# Side-chain changes in a minibinder against a bacterial four-helix bundle protein

An arginine near the end of a target helix marked one edge of the binding site, offering both a charged tip and a long aliphatic stem. Beside it lay a largely nonpolar patch bordered by other charged residues. The target was a bacterial four-helix bundle protein, and the 90-residue minibinder faced it with helices 2 and 3. All structures and effects on binding were computational judgements about a predicted interface, not measurements.

Target sequence: MGNFKDLRVWQDAMELVVDIYQICRTDAFARDYGLRDQLQRSAVSIPSNIAEGDERGTNKESIRFFNIAKGSVAETITQLLIAYRVGYLDEKELHQLEEKAEKIRASLKNLIKARKNTSYR

Starting binder sequence: GLEELLRRVERAIRAAERTRRRLAREGRDLERIDAVVKGLHQIAAQLRQYIAISRASGPSPKAESDDAKILRVVQDRFDELMATLRELQQ

The predicted pose of the binder on its target:
Amino acid sequence: MGNFKDLRVWQDAMELVVDIYQICRTDAFARDYGLRDQLQRSAVSIPSNIAEGDERGTNKESIRFFNIAKGSVAETITQLLIAYRVGYLDEKELHQLEEKAEKIRASLKNLIKARKNTSYR
Amino acid sequence: GLEELLRRVERAIRAAERTRRRLAREGRDLERIDAVVKGLHQIAAQLRQYIAISRASGPSPKAESDDAKILRVVQDRFDELMATLRELQQ
Repeated sequence: MGNFKDLRVWQDAMELVVDIYQICRTDAFARDYGLRDQLQRSAVSIPSNIAEGDERGTNKESIRFFNIAKGSVAETITQLLIAYRVGYLDEKELHQLEEKAEKIRASLKNLIKARKNTSYR
Repeated sequence: GLEELLRRVERAIRAAERTRRRLAREGRDLERIDAVVKGLHQIAAQLRQYIAISRASGPSPKAESDDAKILRVVQDRFDELMATLRELQQ
């Protein structure tokens, strides 16, 4: 078991969370409490479940939490696209955030694949 | 498309609920099936929300590209949940 703070995917997830909180402070987002709250919650869930997965004692449990994190990334991407479609984000902001989220999603897929290939502990 | 995936997710919810009732009658652990049911409901809610917004925005080439991204990400998650459901149905 390592220190999850040293995982690049966790660091990337934390950076995404900070960026999302920053865009949620804009006037465009501030009045839509529902979408803002959903987006912030889904974003925070990503590094939380990565940390949980890294702290587990078996590959089976680690994979379960990494899959939860991956589901939270999908939720975050969906909410960013909604924000763009309703005019809270411009195309450049969407692209930057979406790219970071997709990188995290890809990293999680690779991590899960690696843990399945060892098939024990 | 998105509406078709939503219909598949809704059917999967019903199948997962039936599986949950069977496992409960057999006195088996419900943690995994509860996670599947919760995950499927989350997917359905996300799809309903996005579809409603997409209909209000109207068609465009940009909308089709965004729809494809949502479909890919949600489909991946759905496939994982369905794999677990099939294991629990055995």

Each variant was made from, and compared with, the best design so far, called the reference. All changes were in the binder, and target residues are marked as such.

## The nonpolar patch and its borders

The first variant combined I70S and R77S on helix 3. I70 had rested against target T78 and L81, and R77 had hydrogen-bonded to the backbone of target N67. Benchmarked against the starting design, the variant ranked lower for predicted binding. It could not be placed reliably on the target. Serine was probably too short for either role, although the two effects were not separated.

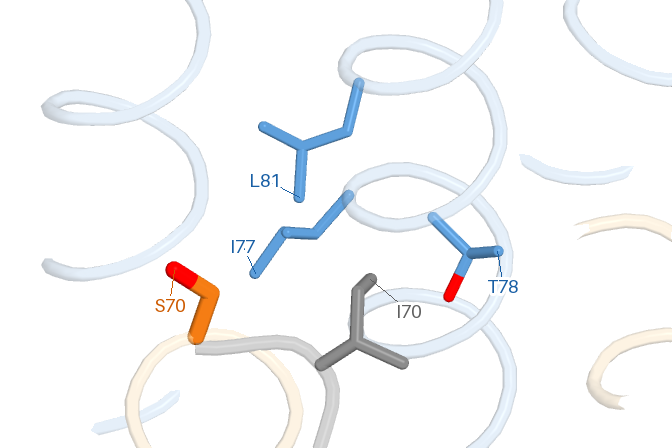
I70S overlaid on the reference pose, with the old side chain in gray, the new one in orange, and target I77, T78 and L81 in blue. Only one of the repeated predictions is pictured each time, with dashes for its possible hydrogen bonds; the description keeps to bonds found in a majority of the models.

Q46F and I70H replaced a helix 2 glutamine lying against target E75 and the isoleucine covering target T78 and L81. Under these changes, the interface was predicted to weaken. No dependable arrangement emerged. Phenylalanine may have been a poor neighbour for a carboxylate, or histidine too polar for the patch.

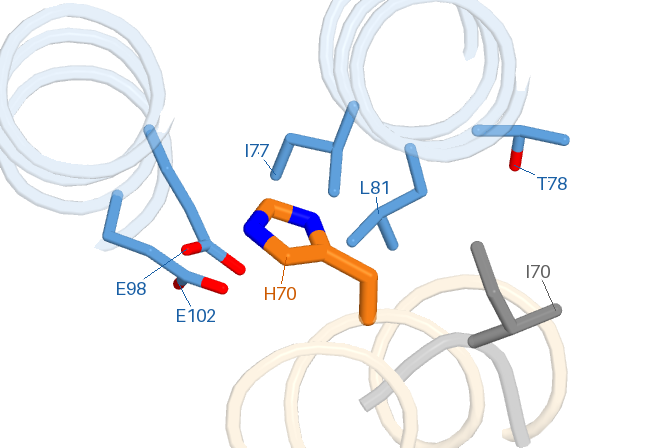
I70H overlaid on the reference pose, near target I77, T78, L81, E98 and E102.

I53S and R72I altered a helix 2 contact with target V86 and a helix 3 residue that only grazed target R105. For this variant, binding was expected to be weaker than the reference's. Its placement was uncertain, but loss of nonpolar cover over target V86 was a plausible cause.

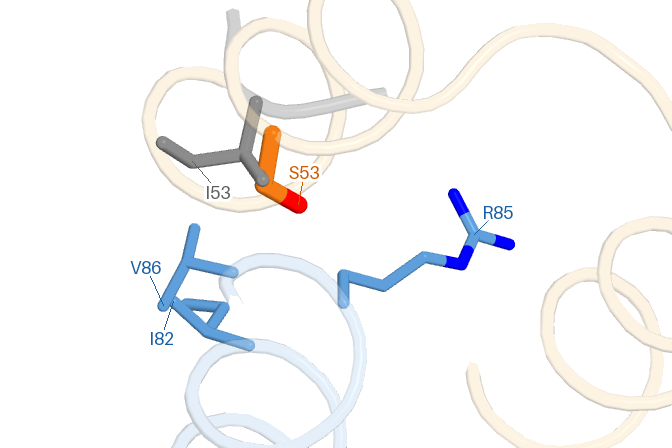
I53S beside target I82, R85 and V86.

I53L changed the same contact with target V86, while E80Q neutralized the helix 3 partner in a salt bridge with target K70. Predicted binding deteriorated. New contacts could not be assigned with confidence, leaving both leucine's different branching and the lost charge as possible reasons.

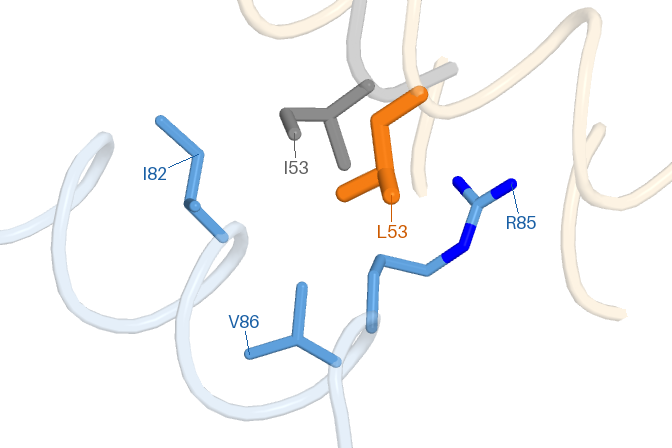
I53L beside target I82, R85 and V86.

K62T and I70S, both on helix 3, replaced a lysine paired with target E91 and the isoleucine on target T78 and L81. The variant ranked below the reference for computed binding and had no well-defined position on the target. The recurrence of I70S suggested a need for nonpolar bulk there, without isolating it. The starting design remained the reference.

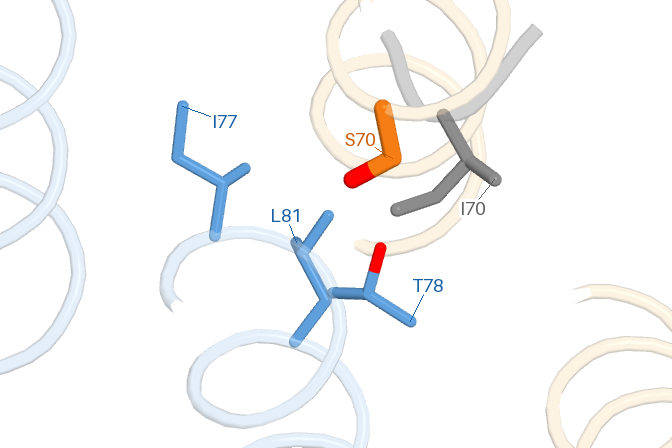
I70S overlaid on the reference pose, facing target I77, T78 and L81.

## Along helix 2

A35D placed a carboxylate early in helix 2, where alanine had made no consistent contact with the target. Under this change, the modelled interface became far stronger. D35 lay against target R64 and formed a salt bridge with it, while D66 lost its contact with target L81. Aspartate probably helped by giving that arginine an oppositely charged partner. A35D was carried forward in the new reference.

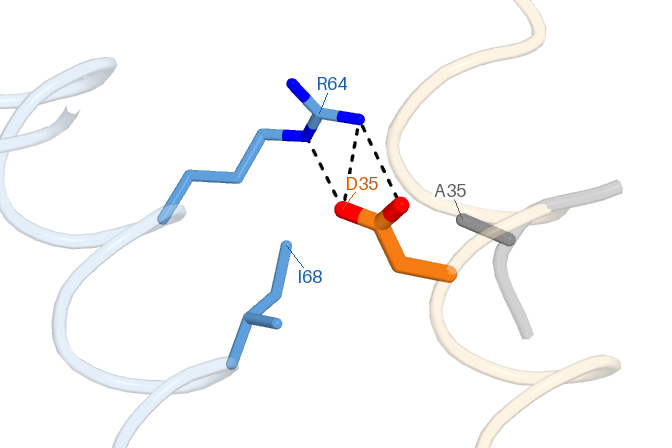
A35D with target R64 and I68.

Y50Q was combined with A63D on helix 3. Y50 had packed against target I82 and R85 and hydrogen-bonded to the latter, which A63 only brushed. Binding was expected to be far weaker than the reference's, and no reliable complex was obtained. Glutamine can form hydrogen bonds but lacks the broad ring that presumably suited this surface. A63D may also have contributed.

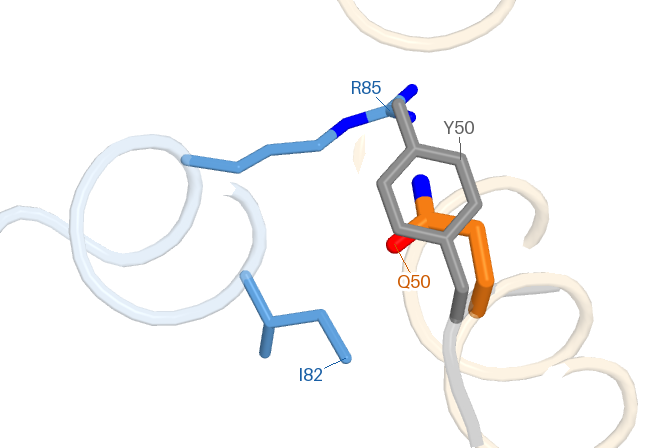
Y50Q with target I82 and R85.

E31N and Y50D changed a glutamate that leaned on target R64, close to the like-charged target E61, and the tyrosine on target I82 and R85. Predicted binding deteriorated sharply, and the binder's position was unresolved. Any relief of repulsion at position 31 was probably small beside the loss of the ring.

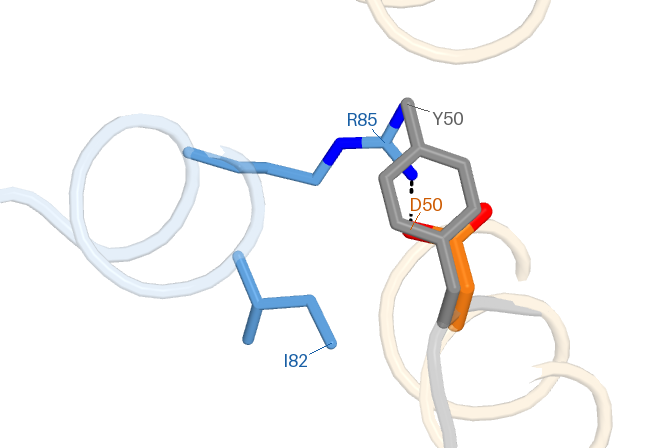
Y50D with target I82 and R85.

S54R replaced a serine hydrogen-bonded to target R85, and T84E a helix 3 threonine with no persistent target contact. Against the reference, the variant ranked lower for predicted binding. R54 brought a positive charge close to target R85, while E84 stayed unengaged. Repulsion between the arginines may have outweighed a new hydrogen bond from S57 to target R85 and new packing of K69 against target E98.

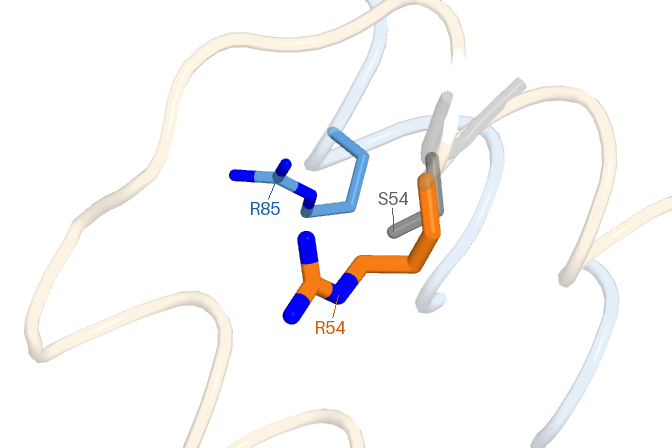
S54R next to target R85.

Y50D and I70H together replaced the side chains covering target T78, L81, I82 and R85. The interface was predicted to become far weaker, with no trustworthy placement. Both helices had probably lost packing against the same stretch of target helix.

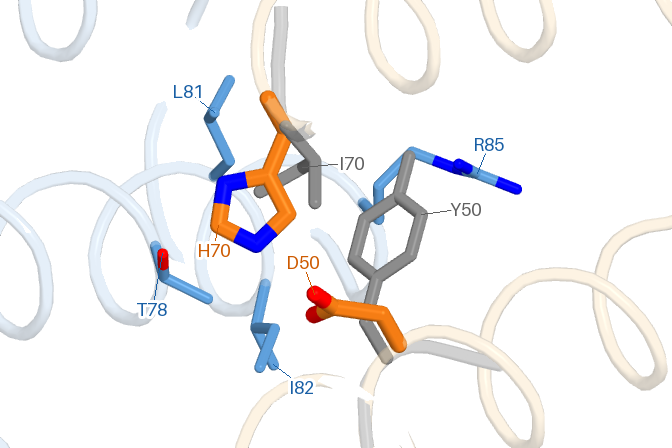
Y50D and I70H overlaid on the reference pose, with target T78, L81, I82 and R85.

Q42Y enlarged a residue at the fringe of target E75, and I53V shortened one that, in this reference, sat against target I82. Expected binding was weaker than the reference's. Y42 found no lasting partner, and V53 only skimmed target I82, R85 and V86, suggesting that valine lacked the reach. Helix 3 contacts also shifted: D66 moved from target Y84 to L81, K69 moved from target L81 to E98, and K62 lost its hydrogen bond to target Y84.

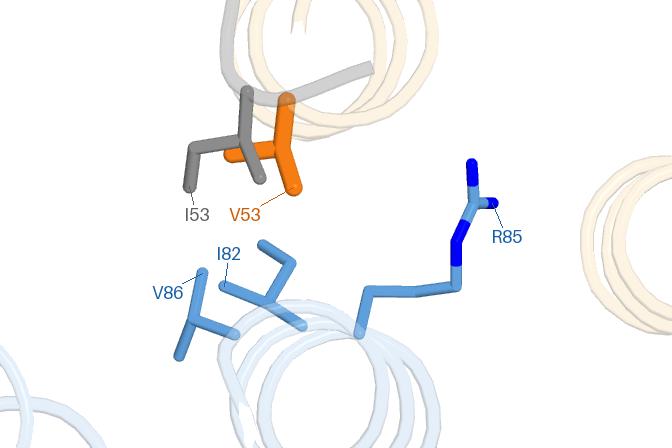
I53V beside target I82, R85 and V86.

Y50R and E80S replaced the tyrosine on target I82 and R85 and the glutamate paired with target K70. Computed binding deteriorated greatly, and the new contacts were indeterminate. As with glutamine and aspartate at position 50, the missing ring was a likely cause, perhaps compounded here by a positive charge near target R85.

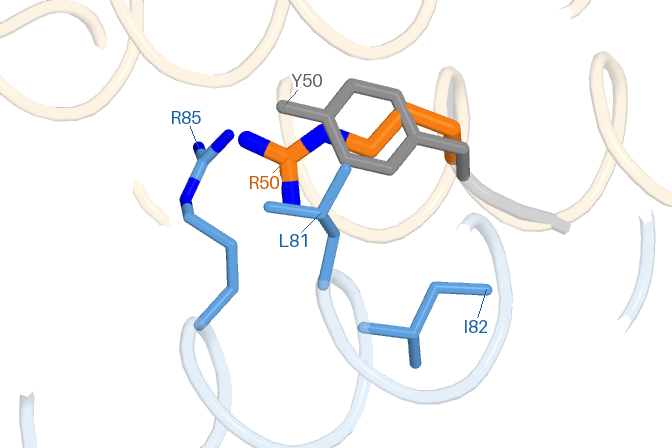
Y50R overlaid on the reference pose, with target L81, I82 and R85.

## The polar rim

S57Q lengthened a residue at the end of helix 2 that had scarcely reached target R85. The variant ranked about equally with the reference for predicted binding. Q57 hydrogen-bonded to the backbone and side chain of target R85, but Q46, Q49 and S54 lost their bonds to target T78, Q38 and R85, respectively. Even with Q46 now bonded to the backbone of target E75 and V73 against target I77, gains and losses appeared to cancel.

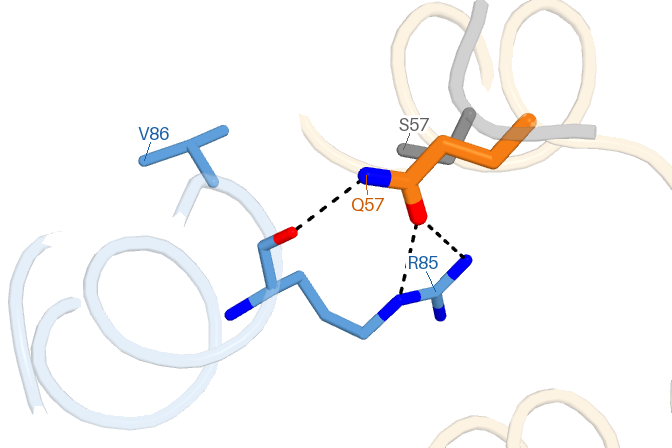
S57Q with target R85 and V86.

Q46H was paired with E80S. Q46 had lain against target E75 and T78, hydrogen-bonding to the threonine, and E80 had bridged to target K70. Under these changes, the modelled interface weakened. H46 kept the packing but bonded to target Q79 instead, and S80 made only marginal contact with target N67. R77 settled against target A74 but lost its bond to the target N67 backbone, and Q49 lost its bond to target Q38. This wider loss of polar contacts may have been responsible.

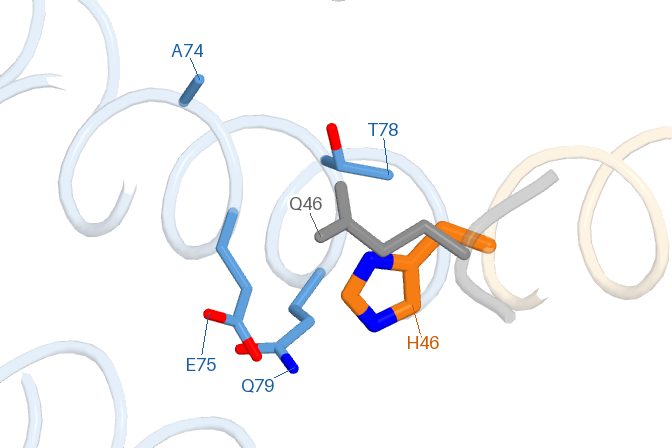
Q46H among target A74, E75, T78 and Q79.

R32E and Q42N altered helix 2 residues in glancing contact with target K60 and E75, respectively. Binding was expected to be stronger than the reference's. Both new residues remained peripheral, and only K69 gained packing, against target E98, so the contacts did not readily explain the result. Reversing a positive charge near target K60 may have helped at longer range. Both changes joined A35D in the reference.

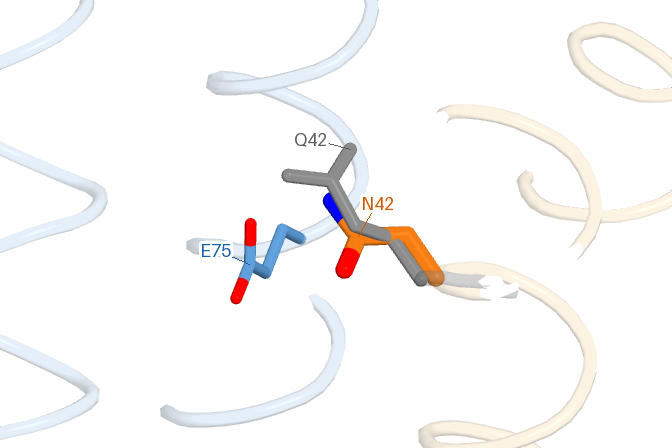
Q42N near target E75.

S57E put an acid in place of the serine at the edge of target R85. Predicted binding remained comparable. E57 packed against that arginine and formed a salt bridge with it, but I53 and K69 lost packing against target I82 and E98, and D76 lost its bridge to target K109. As with glutamine, a local gain seemed to be offset elsewhere, and the change was not kept.

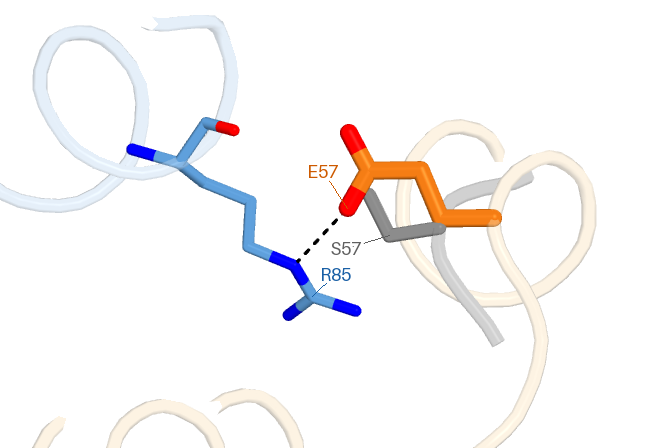
S57E next to target R85.

## Helix 3 and the ends of the site

V73L enlarged a valine seated on target A74 and I77, while E80S removed the partner of target K70. The variant ranked about level with the reference for computed binding and was not adopted. L73 contacted target I77 and R105, and S80 brushed target N67. The bonds from Q46, D76 and R77 to target T78, K109 and N67, respectively, disappeared. Either leucine compensated, or these polar contacts and the E80 bridge contributed little.

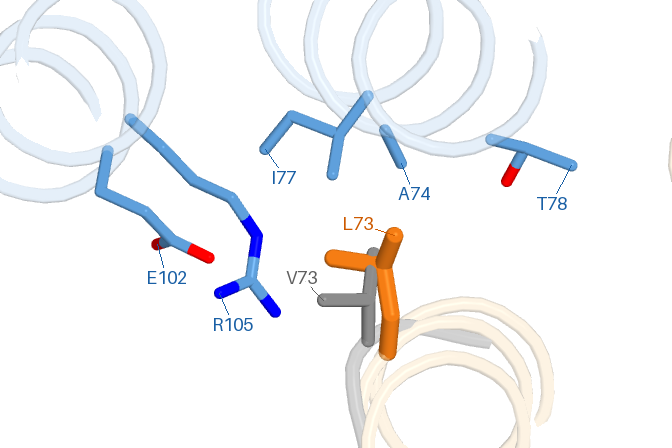
V73L among target A74, I77, T78, E102 and R105.

E31D and E32D shortened adjacent acids on helix 2. E31 had rested on target R64 near target E61, and E32 had just reached target K60. The interface was predicted to become neither stronger nor weaker. D31 kept the same neighbours, D32 formed a salt bridge with target K60, and D35 gained contact with target I68. A peripheral salt bridge may have added little because water competes for both charges. The reference was unchanged.

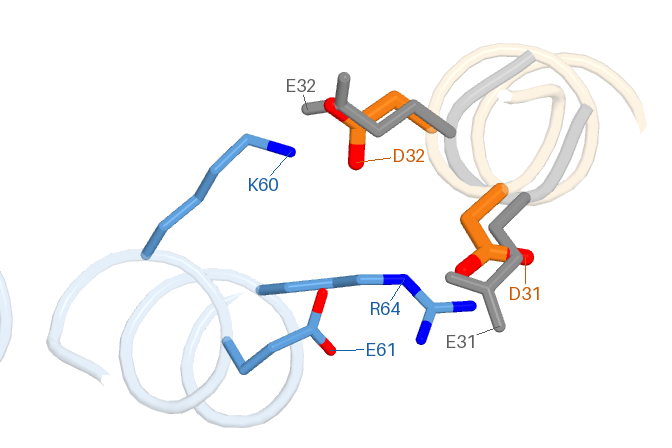
E31D and E32D with target K60, E61 and R64.

E31D was also combined with D66V, pairing the change beside target R64 and E61 with replacement of a helix 3 aspartate lying on target L81 and Y84. For this variant, binding was expected to be far stronger than the reference's. D31 retained the glutamate's contacts, while V66 packed against target L81, Y84 and R85. Y50 gained packing against target R85, the backbone of loop residue G58 hydrogen-bonded to that arginine, and D35 met target I68, although I53 left target I82. Valine probably suited these nonpolar surfaces better than a carboxylate, which is costly to shield from water. The even result for E31D with E32D pointed toward D66V, but neither change was tested alone. Both were kept.

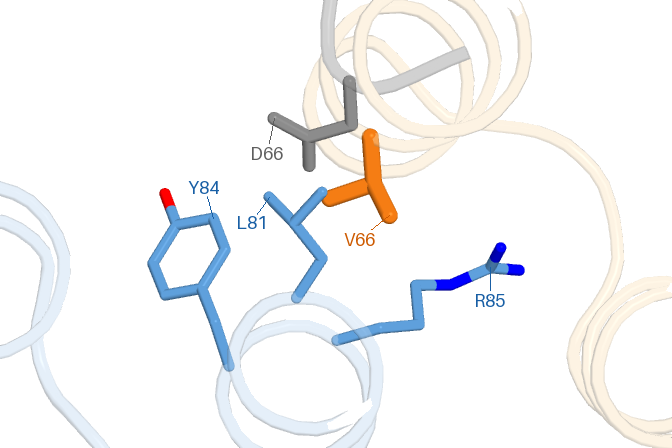
D66V with target L81, Y84 and R85.

## The whole interface

The best design carried E31D, R32E, A35D, Q42N and D66V. It ranked far above the start for predicted binding, and its interface was modelled with confidence.

Final binder sequence: GLEELLRRVERAIRAAERTRRRLAREGRDLDEIDDVVKGLHNIAAQLRQYIAISRASGPSPKAESVDAKILRVVQDRFDELMATLRELQQ

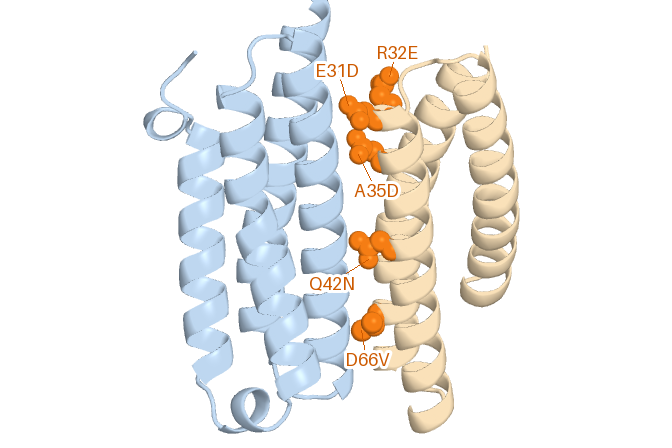
The final complex, with the target in pale blue, the binder in pale orange, and side chains that differ from the start as orange spheres.

The predictions favored a nonpolar centre, with binder V66, I70 and V73 covering the target helix from A74 to R85, and an aromatic Y50 against target I82 and R85. Around it they favored acids facing the target's basic residues. The clearest case was D35 at target R64, and the final model also paired D67 with target R85, D76 with target R105 and K109, and E80 with target K70. The amides N42, Q46 and Q49 supplied hydrogen bonds to target E75, T78 and Q38, respectively.

The predictions disfavored variants with polar or charged replacements for Y50 or I70, substitutes for I53, or an added arginine beside target R85, although all of these came with a second change. Extra polar contacts from position 57 brought no net predicted gain. Overall, the favored binder kept its charges off the nonpolar patch around target L81 and placed complementary ones at the rim.